The binder covers a largely nonpolar surface of a cupin domain-containing protein from Actinomycetota, formed mainly by two proline-bearing loops, one face of a helix and the end of the chain.

Target sequence: MQTASTPTIHVGAIEVRFLVEAEDCHGAATVFECVVPADARVPAPHSHDAFEETVYGLEGVSSFTVDGDTHDIGPGEAICIRRGQVHHFVNQGRTDAKFLSVATPGIFGPAYFREIRDVLAASAGGPPDVAALVEVMRRHGLTPA

Starting minibinder, 77 residues: GEEELREKFKKMKADVRKVAKKAKVEIPEEVLDRVEELLRQGKGKEALNYFLKFLKERGKGTPIVRMSLDYIIQFLQ

Co-folded model of the target and the binder:
Amino acid sequence: MQTASTPTIHVGAIEVRFLVEAEDCHGAATVFECVVPADARVPAPHSHDAFEETVYGLEGVSSFTVDGDTHDIGPGEAICIRRGQVHHFVNQGRTDAKFLSVATPGIFGPAYFREIRDVLAASAGGPPDVAALVEVMRRHGLTPA
Amino acid sequence: GEEELREKFKKMKADVRKVAKKAKVEIPEEVLDRVEELLRQGKGKEALNYFLKFLKERGKGTPIVRMSLDYIIQFLQ
């Protein structure tokens, strides 16, 4: 059983930690946590080509807008973002927000976040190289809105 | 202070001009000034929507351009 040995991936100010990877469950799912500080910059709107993402709130409130409808996800609340739905999220509160995400099937993994981290790091804290972000997104099954 | 805000908006405009040059879109100074006015009022979403409307009217709003403007505005904060 793999526990706590998976390192946190820092994507700007957002922290991502995978708890289950595809190889742990025969490709059925990946499971990861996100911690979104109150002032964190967030991904631009996008959709998923071939997987669902189920979000379960753990701490604070994350406001998810899915196909134009906004859902506030607090502790114990959930939403499923189906493939093809354009979505984004924000933490409009004053403290960290935390949620668990389950991607099904398990085709969306830590490599995506490491590659995005590296693109963000290359811009030294300024606006990212968006063409590079889009290239990473497309290779991992994400479509810019 | 006011000097810090002036530098932030100067940088914002420079970043937008780089995106516009890459997309081969002309952005008049009055458009950039209107965006700055909205941002000074704390109206970031309205400023972005104003930009996107301007680009849509000229047929130039690609996903890359839209993402670029979103991040430029996010990083202004």

All structures here are modelled, and every verdict on binding is computed rather than measured. Each trial mutates the working design, meaning the best binder so far.

Trial 1. Binder Phe75 rests against target Arg41 and the Gly125–Pro128 loop. Is any binding penalty expected from F75Q?

Prediction: Yes, a large one. The variant cannot be placed reliably, and glutamine may be too polar and flexible for this loop.

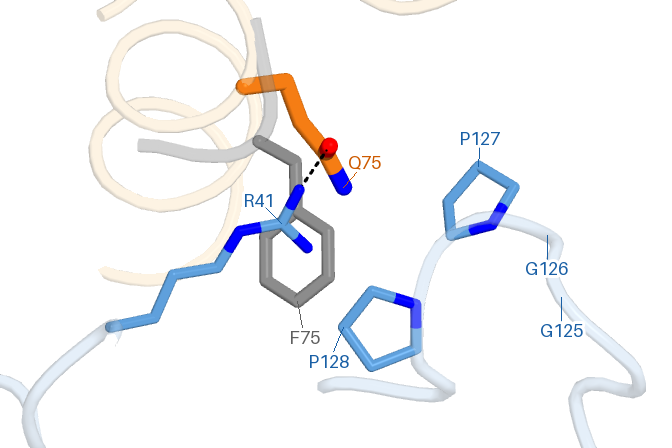
F75Q beside target Arg41 and Gly125–Pro128, with the old side chain gray, the new one orange and target residues blue. Here and below, any dashes link polar atoms that lie close in one sampled model; the text counts only contacts that most of the models share.

Trial 2. Y71V and F75E replace both that phenylalanine and binder Tyr71, which touches target Ala44, Pro128 and Leu133 and hydrogen-bonds to Ala44's backbone. Does the variant retain less predicted affinity than the working design?

Prediction: Yes, far less. No dependable pose emerges, and the two mutations' effects cannot be separated.

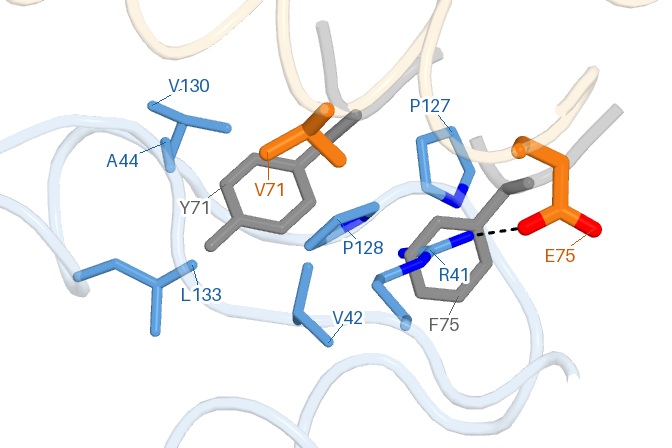
Y71V and F75E near target Arg41, Ala44, Pro128 and Leu133.

Trial 3. Binder Met67 nestles among target Ala44, Val130, Leu133, Val134, Met137 and Pro144. Will M67V let the modelled binder engage more strongly?

Prediction: No, much less strongly. Its placement is uncertain, but valine is probably too short to fill this hydrophobic pocket.

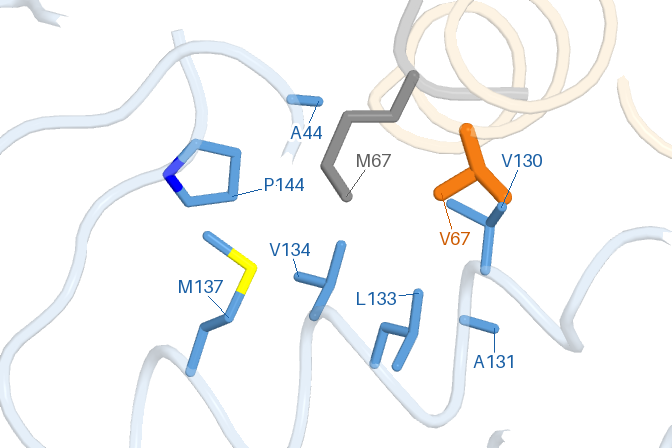
M67V laid onto the earlier pose, among target Ala44, Val130, Met137 and Pro144.

Trial 4. M67L puts leucine in place of the same pocket-filling methionine. How does it alter the computed interaction?

Prediction: The interaction is greatly diminished, with no trustworthy pose. Leucine is similarly hydrophobic, so methionine's slender, unbranched reach seems to matter.

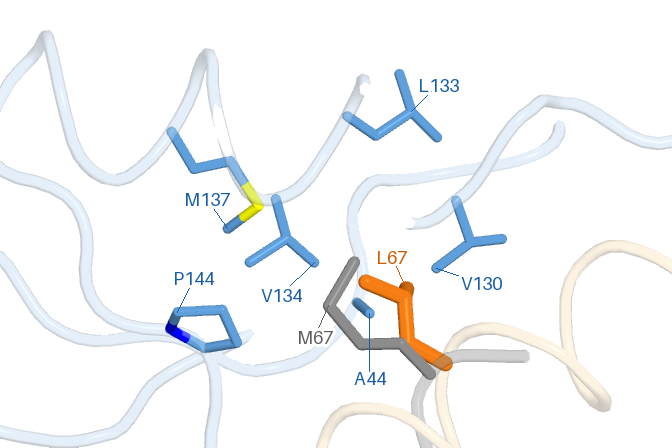
M67L among target Ala44, Leu133, Met137 and Pro144.

Trial 5. Binder Arg66 hydrogen-bonds to target Ala145's backbone, while binder Gln74 hydrogen-bonds with target Arg41 and Val42. In which direction do R66M and Q74S push predicted binding?

Prediction: Steeply downward, leaving the pose unresolved. Methionine cannot donate arginine's hydrogen bond and serine lacks glutamine's reach, so either could be responsible.

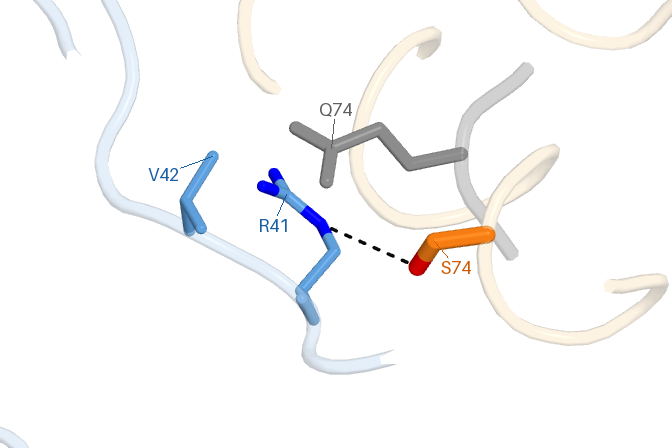
Q74S beside target Arg41 and Val42.

Trial 6. Binder Ile64 and Ser68 both graze target Val130, and Ile64 also brushes target Val134. What consequence would you predict from I64D with S68M?

Prediction: Probably weaker engagement. With no reliable pose, a charge beside nonpolar valines and crowding by methionine both remain possible causes.

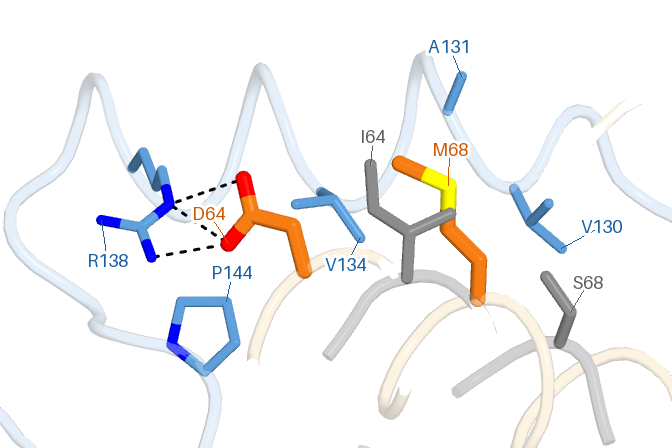
I64D and S68M near target Val130, Val134 and Arg138.

Trial 7. M67L replaces the binder's pocket methionine, and I72P replaces an isoleucine that skims target Pro127. Is any binding penalty expected?

Prediction: Yes, a heavy one, and no clear placement. M67L is already costly alone, and proline may also distort the binder's helix.

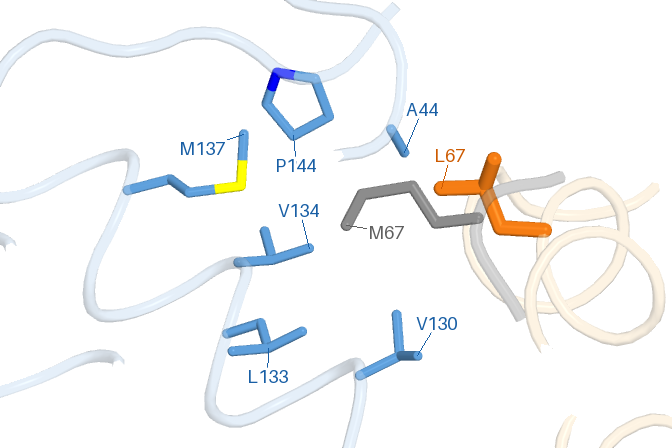
M67L laid onto the earlier pose, near target Val130, Leu133 and Met137.

Trial 8. Y71N removes the binder ring lying against target Ala44, Pro128 and Leu133. Does this variant retain less predicted affinity?

Prediction: Yes, far less. The bound arrangement is unclear, but asparagine is probably too small to reproduce tyrosine's packing or reach its hydrogen-bond partner.

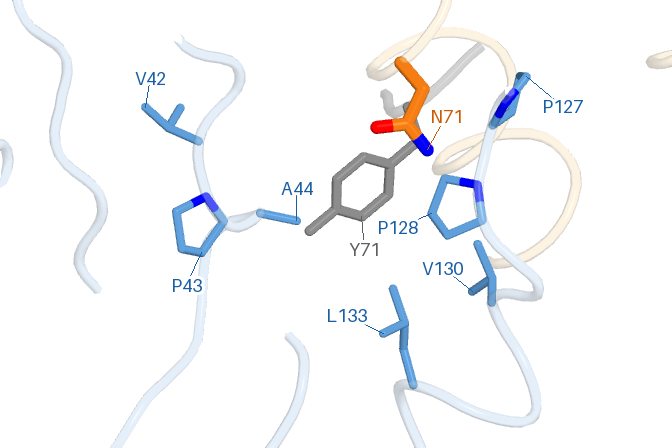
Y71N laid onto the earlier pose, near target Ala44, Pro128 and Leu133.

Trial 9. Y71L substitutes a nonpolar side chain for the same tyrosine, which hydrogen-bonds to target Ala44. Will the modelled binder engage more strongly?

Prediction: No, much less strongly, and without a convincing pose. Hydrophobicity alone apparently cannot stand in for the ring and its hydroxyl.

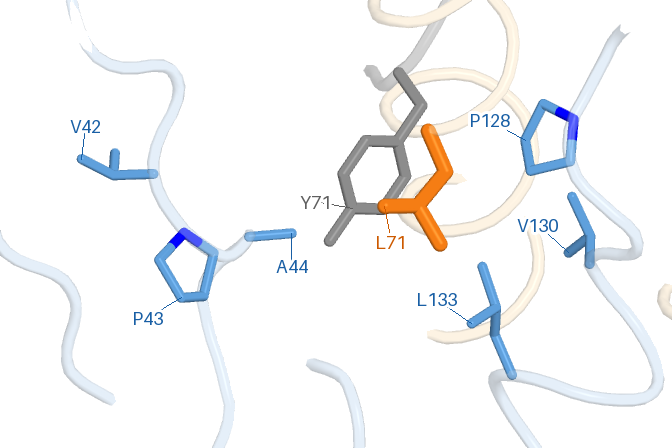
Y71L near target Pro43, Ala44 and Leu133.

Trial 10. Binder Pro63 sits against target Pro144 and Ala145. How does P63L alter the computed interaction?

Prediction: It is sharply diminished, and the binder's position becomes uncertain. Compact, rigid proline may both fit the target's tail and shape the start of the binder's fourth helix.

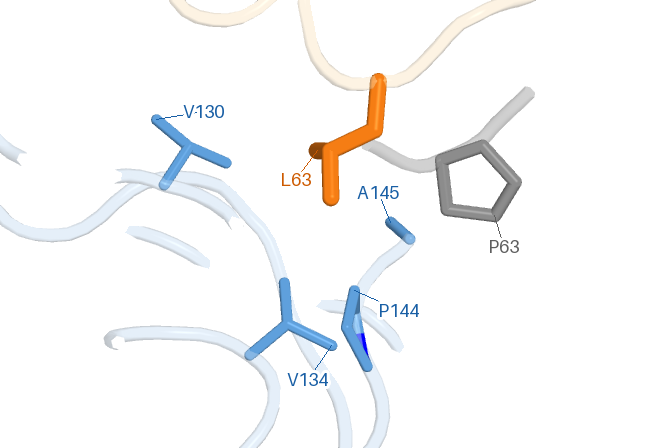
P63L laid onto the earlier pose, beside target Pro144 and Ala145.

Trial 11. F75H changes the binder ring facing target Arg41 and Gly125–Pro128. In which direction does it push predicted binding?

Prediction: Far downward. No pose is dependable, though histidine's smaller, more polar ring plausibly suits the loop less well.

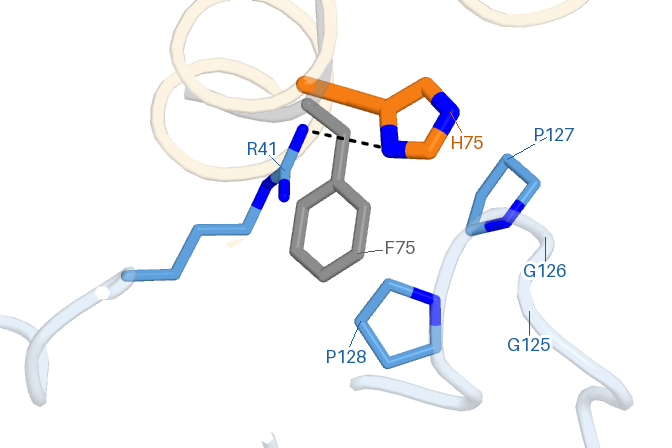
F75H beside target Arg41 and Gly125–Pro128.

Trial 12. F75Y adds a hydroxyl to that same loop-facing phenylalanine. What consequence would you predict for target engagement?

Prediction: Probably stronger engagement, and F75Y enters the working design. Binder Tyr75 touches the same target residues as phenylalanine, so the contacts do not explain the gain. Its hydroxyl may suit the exposed backbone of the loop's glycines.

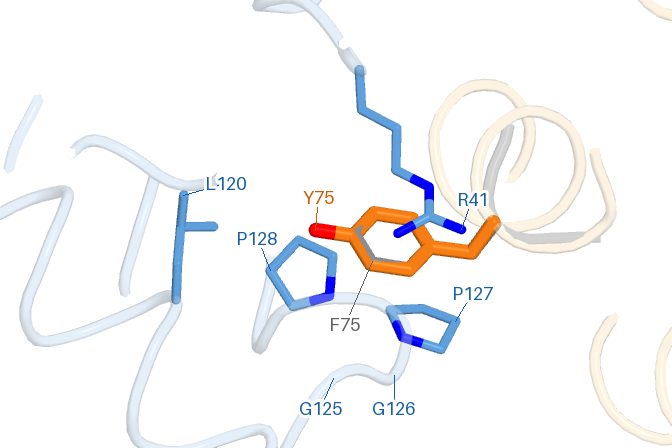
F75Y beside target Arg41, Leu120 and Gly125–Pro128.

Trial 13. Binder Asp70 lightly contacts target Ala44 and Pro45, and binder Gln74 hydrogen-bonds with target Arg41 and Val42. Is any binding penalty expected from D70L with Q74I?

Prediction: Yes, a severe one, with no settled pose. Isoleucine's side chain cannot hydrogen-bond, which is a plausible cause, but neither mutation is tested alone.

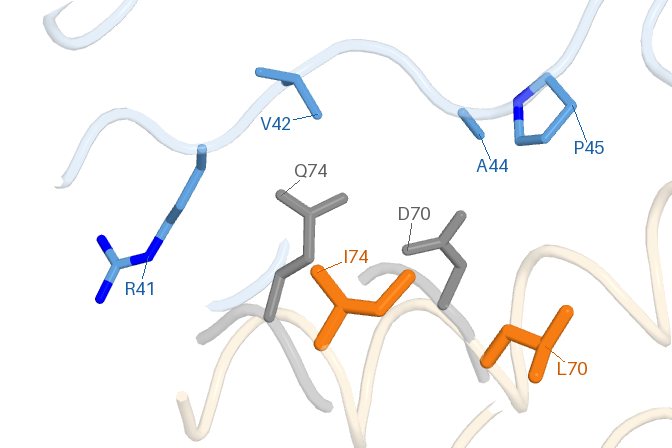
D70L and Q74I laid onto the earlier pose, near target Arg41, Val42, Ala44 and Pro45.

Trial 14. P63I replaces the binder proline adjoining target Pro144 and Ala145. Does the variant retain less predicted affinity?

Prediction: Yes, far less. Binder Ile63 still meets Pro144 but loses Ala145. As with leucine, a bulkier side chain seems a poor substitute for proline's shape.

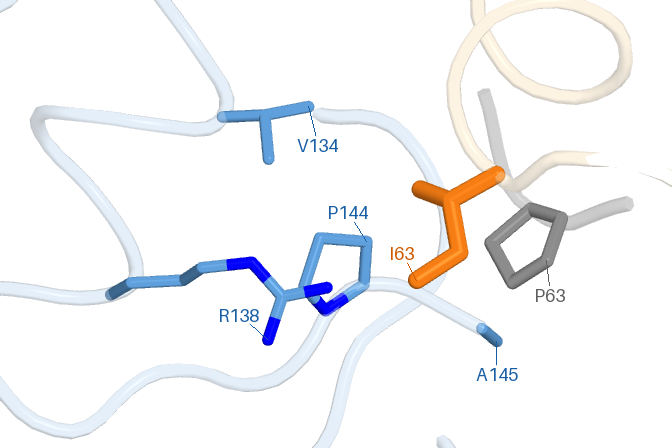
P63I near target Val134, Pro144 and Ala145.

Trial 15. D70F replaces the aspartate skimming target Ala44 and Pro45, while L76Y replaces a leucine with no lasting target contact. Will the modelled binder engage more strongly?

Prediction: Yes, much more strongly, and both mutations are carried forward. Binder Phe70 lies against target Pro43, Ala44 and Pro45, whereas binder Tyr76 finds no consistent partner. Elsewhere, binder Lys45 gains contact with target Val90 and hydrogen bonds to the backbones of target Ala38 and Asn91, while binder Tyr75 stops packing against target Arg41 and Pro128. Aromatic rings stack well on prolines, which could explain the gain, although the mutations' shares are not separated.

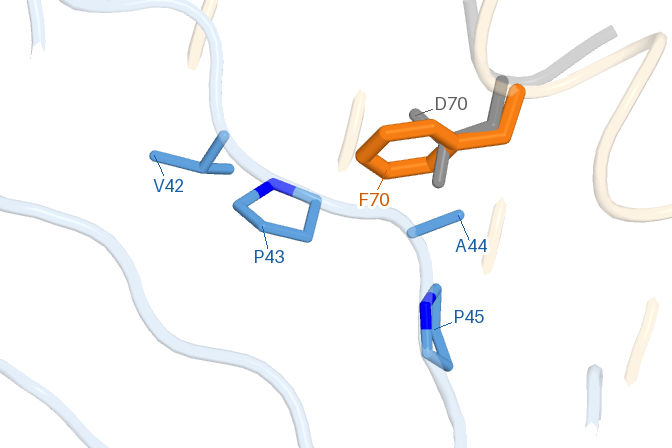
D70F beside target Val42, Pro43, Ala44 and Pro45.

Trial 16. Phe51, in the binder's third helix, makes no sustained contact with the target. How does F51L alter the computed interaction?

Prediction: It is enhanced, and F51L joins the working design. Leu51 also stays off the interface. Binder Asp15 now meets target Pro127, binder Phe70 reaches target His88, and binder Tyr75 regains target Arg41, while the new Lys45 contacts disappear. The effect is presumably indirect, perhaps through repacking of the binder's helices.

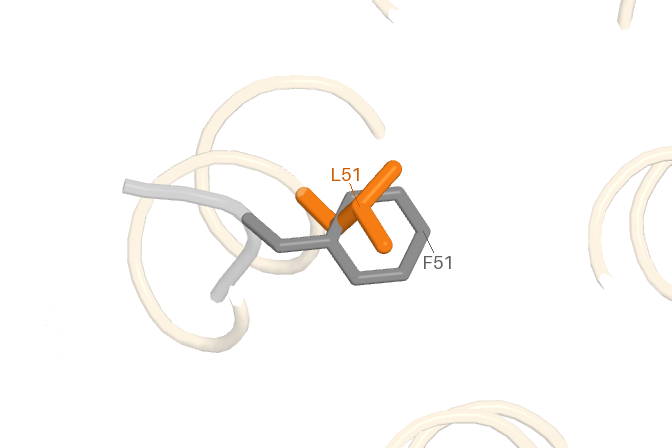
F51L with the old binder laid onto the new pose and no target residue close enough to draw.

Trial 17. Binder Phe70 covers target Val42–Pro45 and His88. Binder Tyr71 contacts target Pro43, Pro128 and Leu133 and hydrogen-bonds to Ala44. In which direction do F70I and Y71F push predicted binding?

Prediction: Sharply downward, with no credible pose. Losing the ring at position 70, the hydroxyl at 71, or both could account for it.

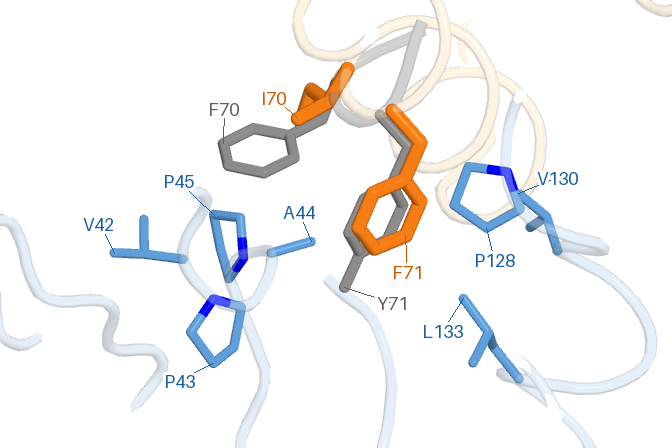
F70I and Y71F near target Val42–Pro45, Pro128 and Leu133.

Trial 18. Binder Tyr75 now touches target Arg41, Gly126 and Pro127, and hydrogen-bonds with Arg41 and the backbones of Gly125 and Gly126. What consequence would you predict from Y75T?

Prediction: Probably little change in engagement, so the working design keeps tyrosine. Thr75 retains the packing partners without the hydrogen bonds, and binder Asp15 loses target Pro127. A ring appears dispensable at this stage, perhaps because the rest of the interface now gives more support.

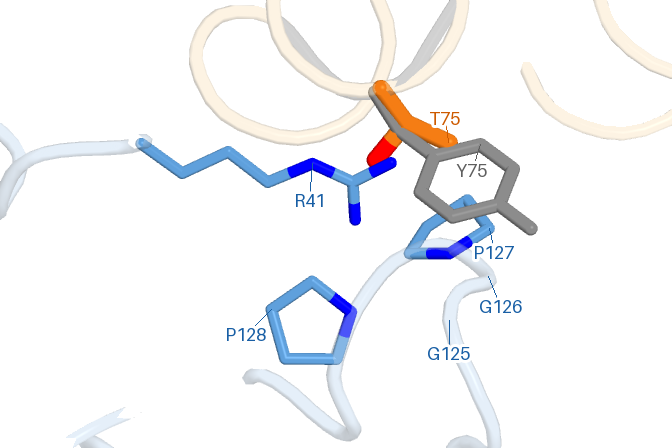
Y75T beside target Arg41 and Gly125–Pro128.

Trial 19. Binder Ile64 now leans on target Val134, and binder Phe70 on target Val42–Pro45 and His88. Is any binding penalty expected from I64E with F70R?

Prediction: Yes, a penalty. Glu64 only grazes target Val130, Ala131 and Val134, and Arg70 keeps just Ala44 and Pro45, although the backbone of binder Gln74 gains a hydrogen bond to target Arg41. Charged side chains probably cover these nonpolar patches less well, but neither mutation can be singled out.

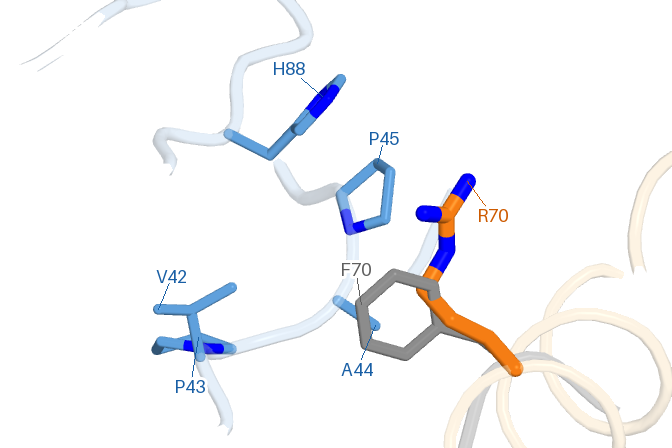
F70R beside target Val42–Pro45 and His88.

The best design overall comes from trial 16. It carries F51L, D70F, F75Y and L76Y, and its predicted binding is far better than the start's.

Final sequence: GEEELREKFKKMKADVRKVAKKAKVEIPEEVLDRVEELLRQGKGKEALNYLLKFLKERGKGTPIVRMSLFYIIQYYQ

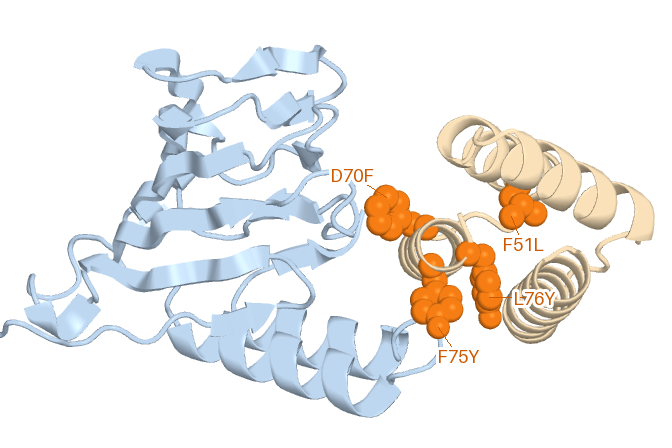
The final complex, with the target pale blue, the binder pale orange and the side chains of F51L, D70F, F75Y and L76Y as orange spheres.

The predictions favor a binder whose fourth helix combines closely fitted nonpolar side chains with hydrogen bonds to the target's backbone. On the binder, that means compact Pro63 against the target's tail, unbranched Met67 in the hydrophobic pocket, and Tyr71 bridging the loops while bonding to target Ala44. Paired mutations also suggest an aromatic ring at 70, a nonpolar residue at 64, and hydrogen-bonding Arg66 and Gln74. Position 75 favors tyrosine over phenylalanine, with threonine doing about as well in the final design. Leu51 helps from outside the interface, while Tyr76, which touches target Pro127 in the final model, has no separately established benefit.

The predictions argue against branched replacements at binder positions 63 and 67, smaller residues at 71, glutamine or histidine at 75 and, more tentatively, charges facing the target's nonpolar patches.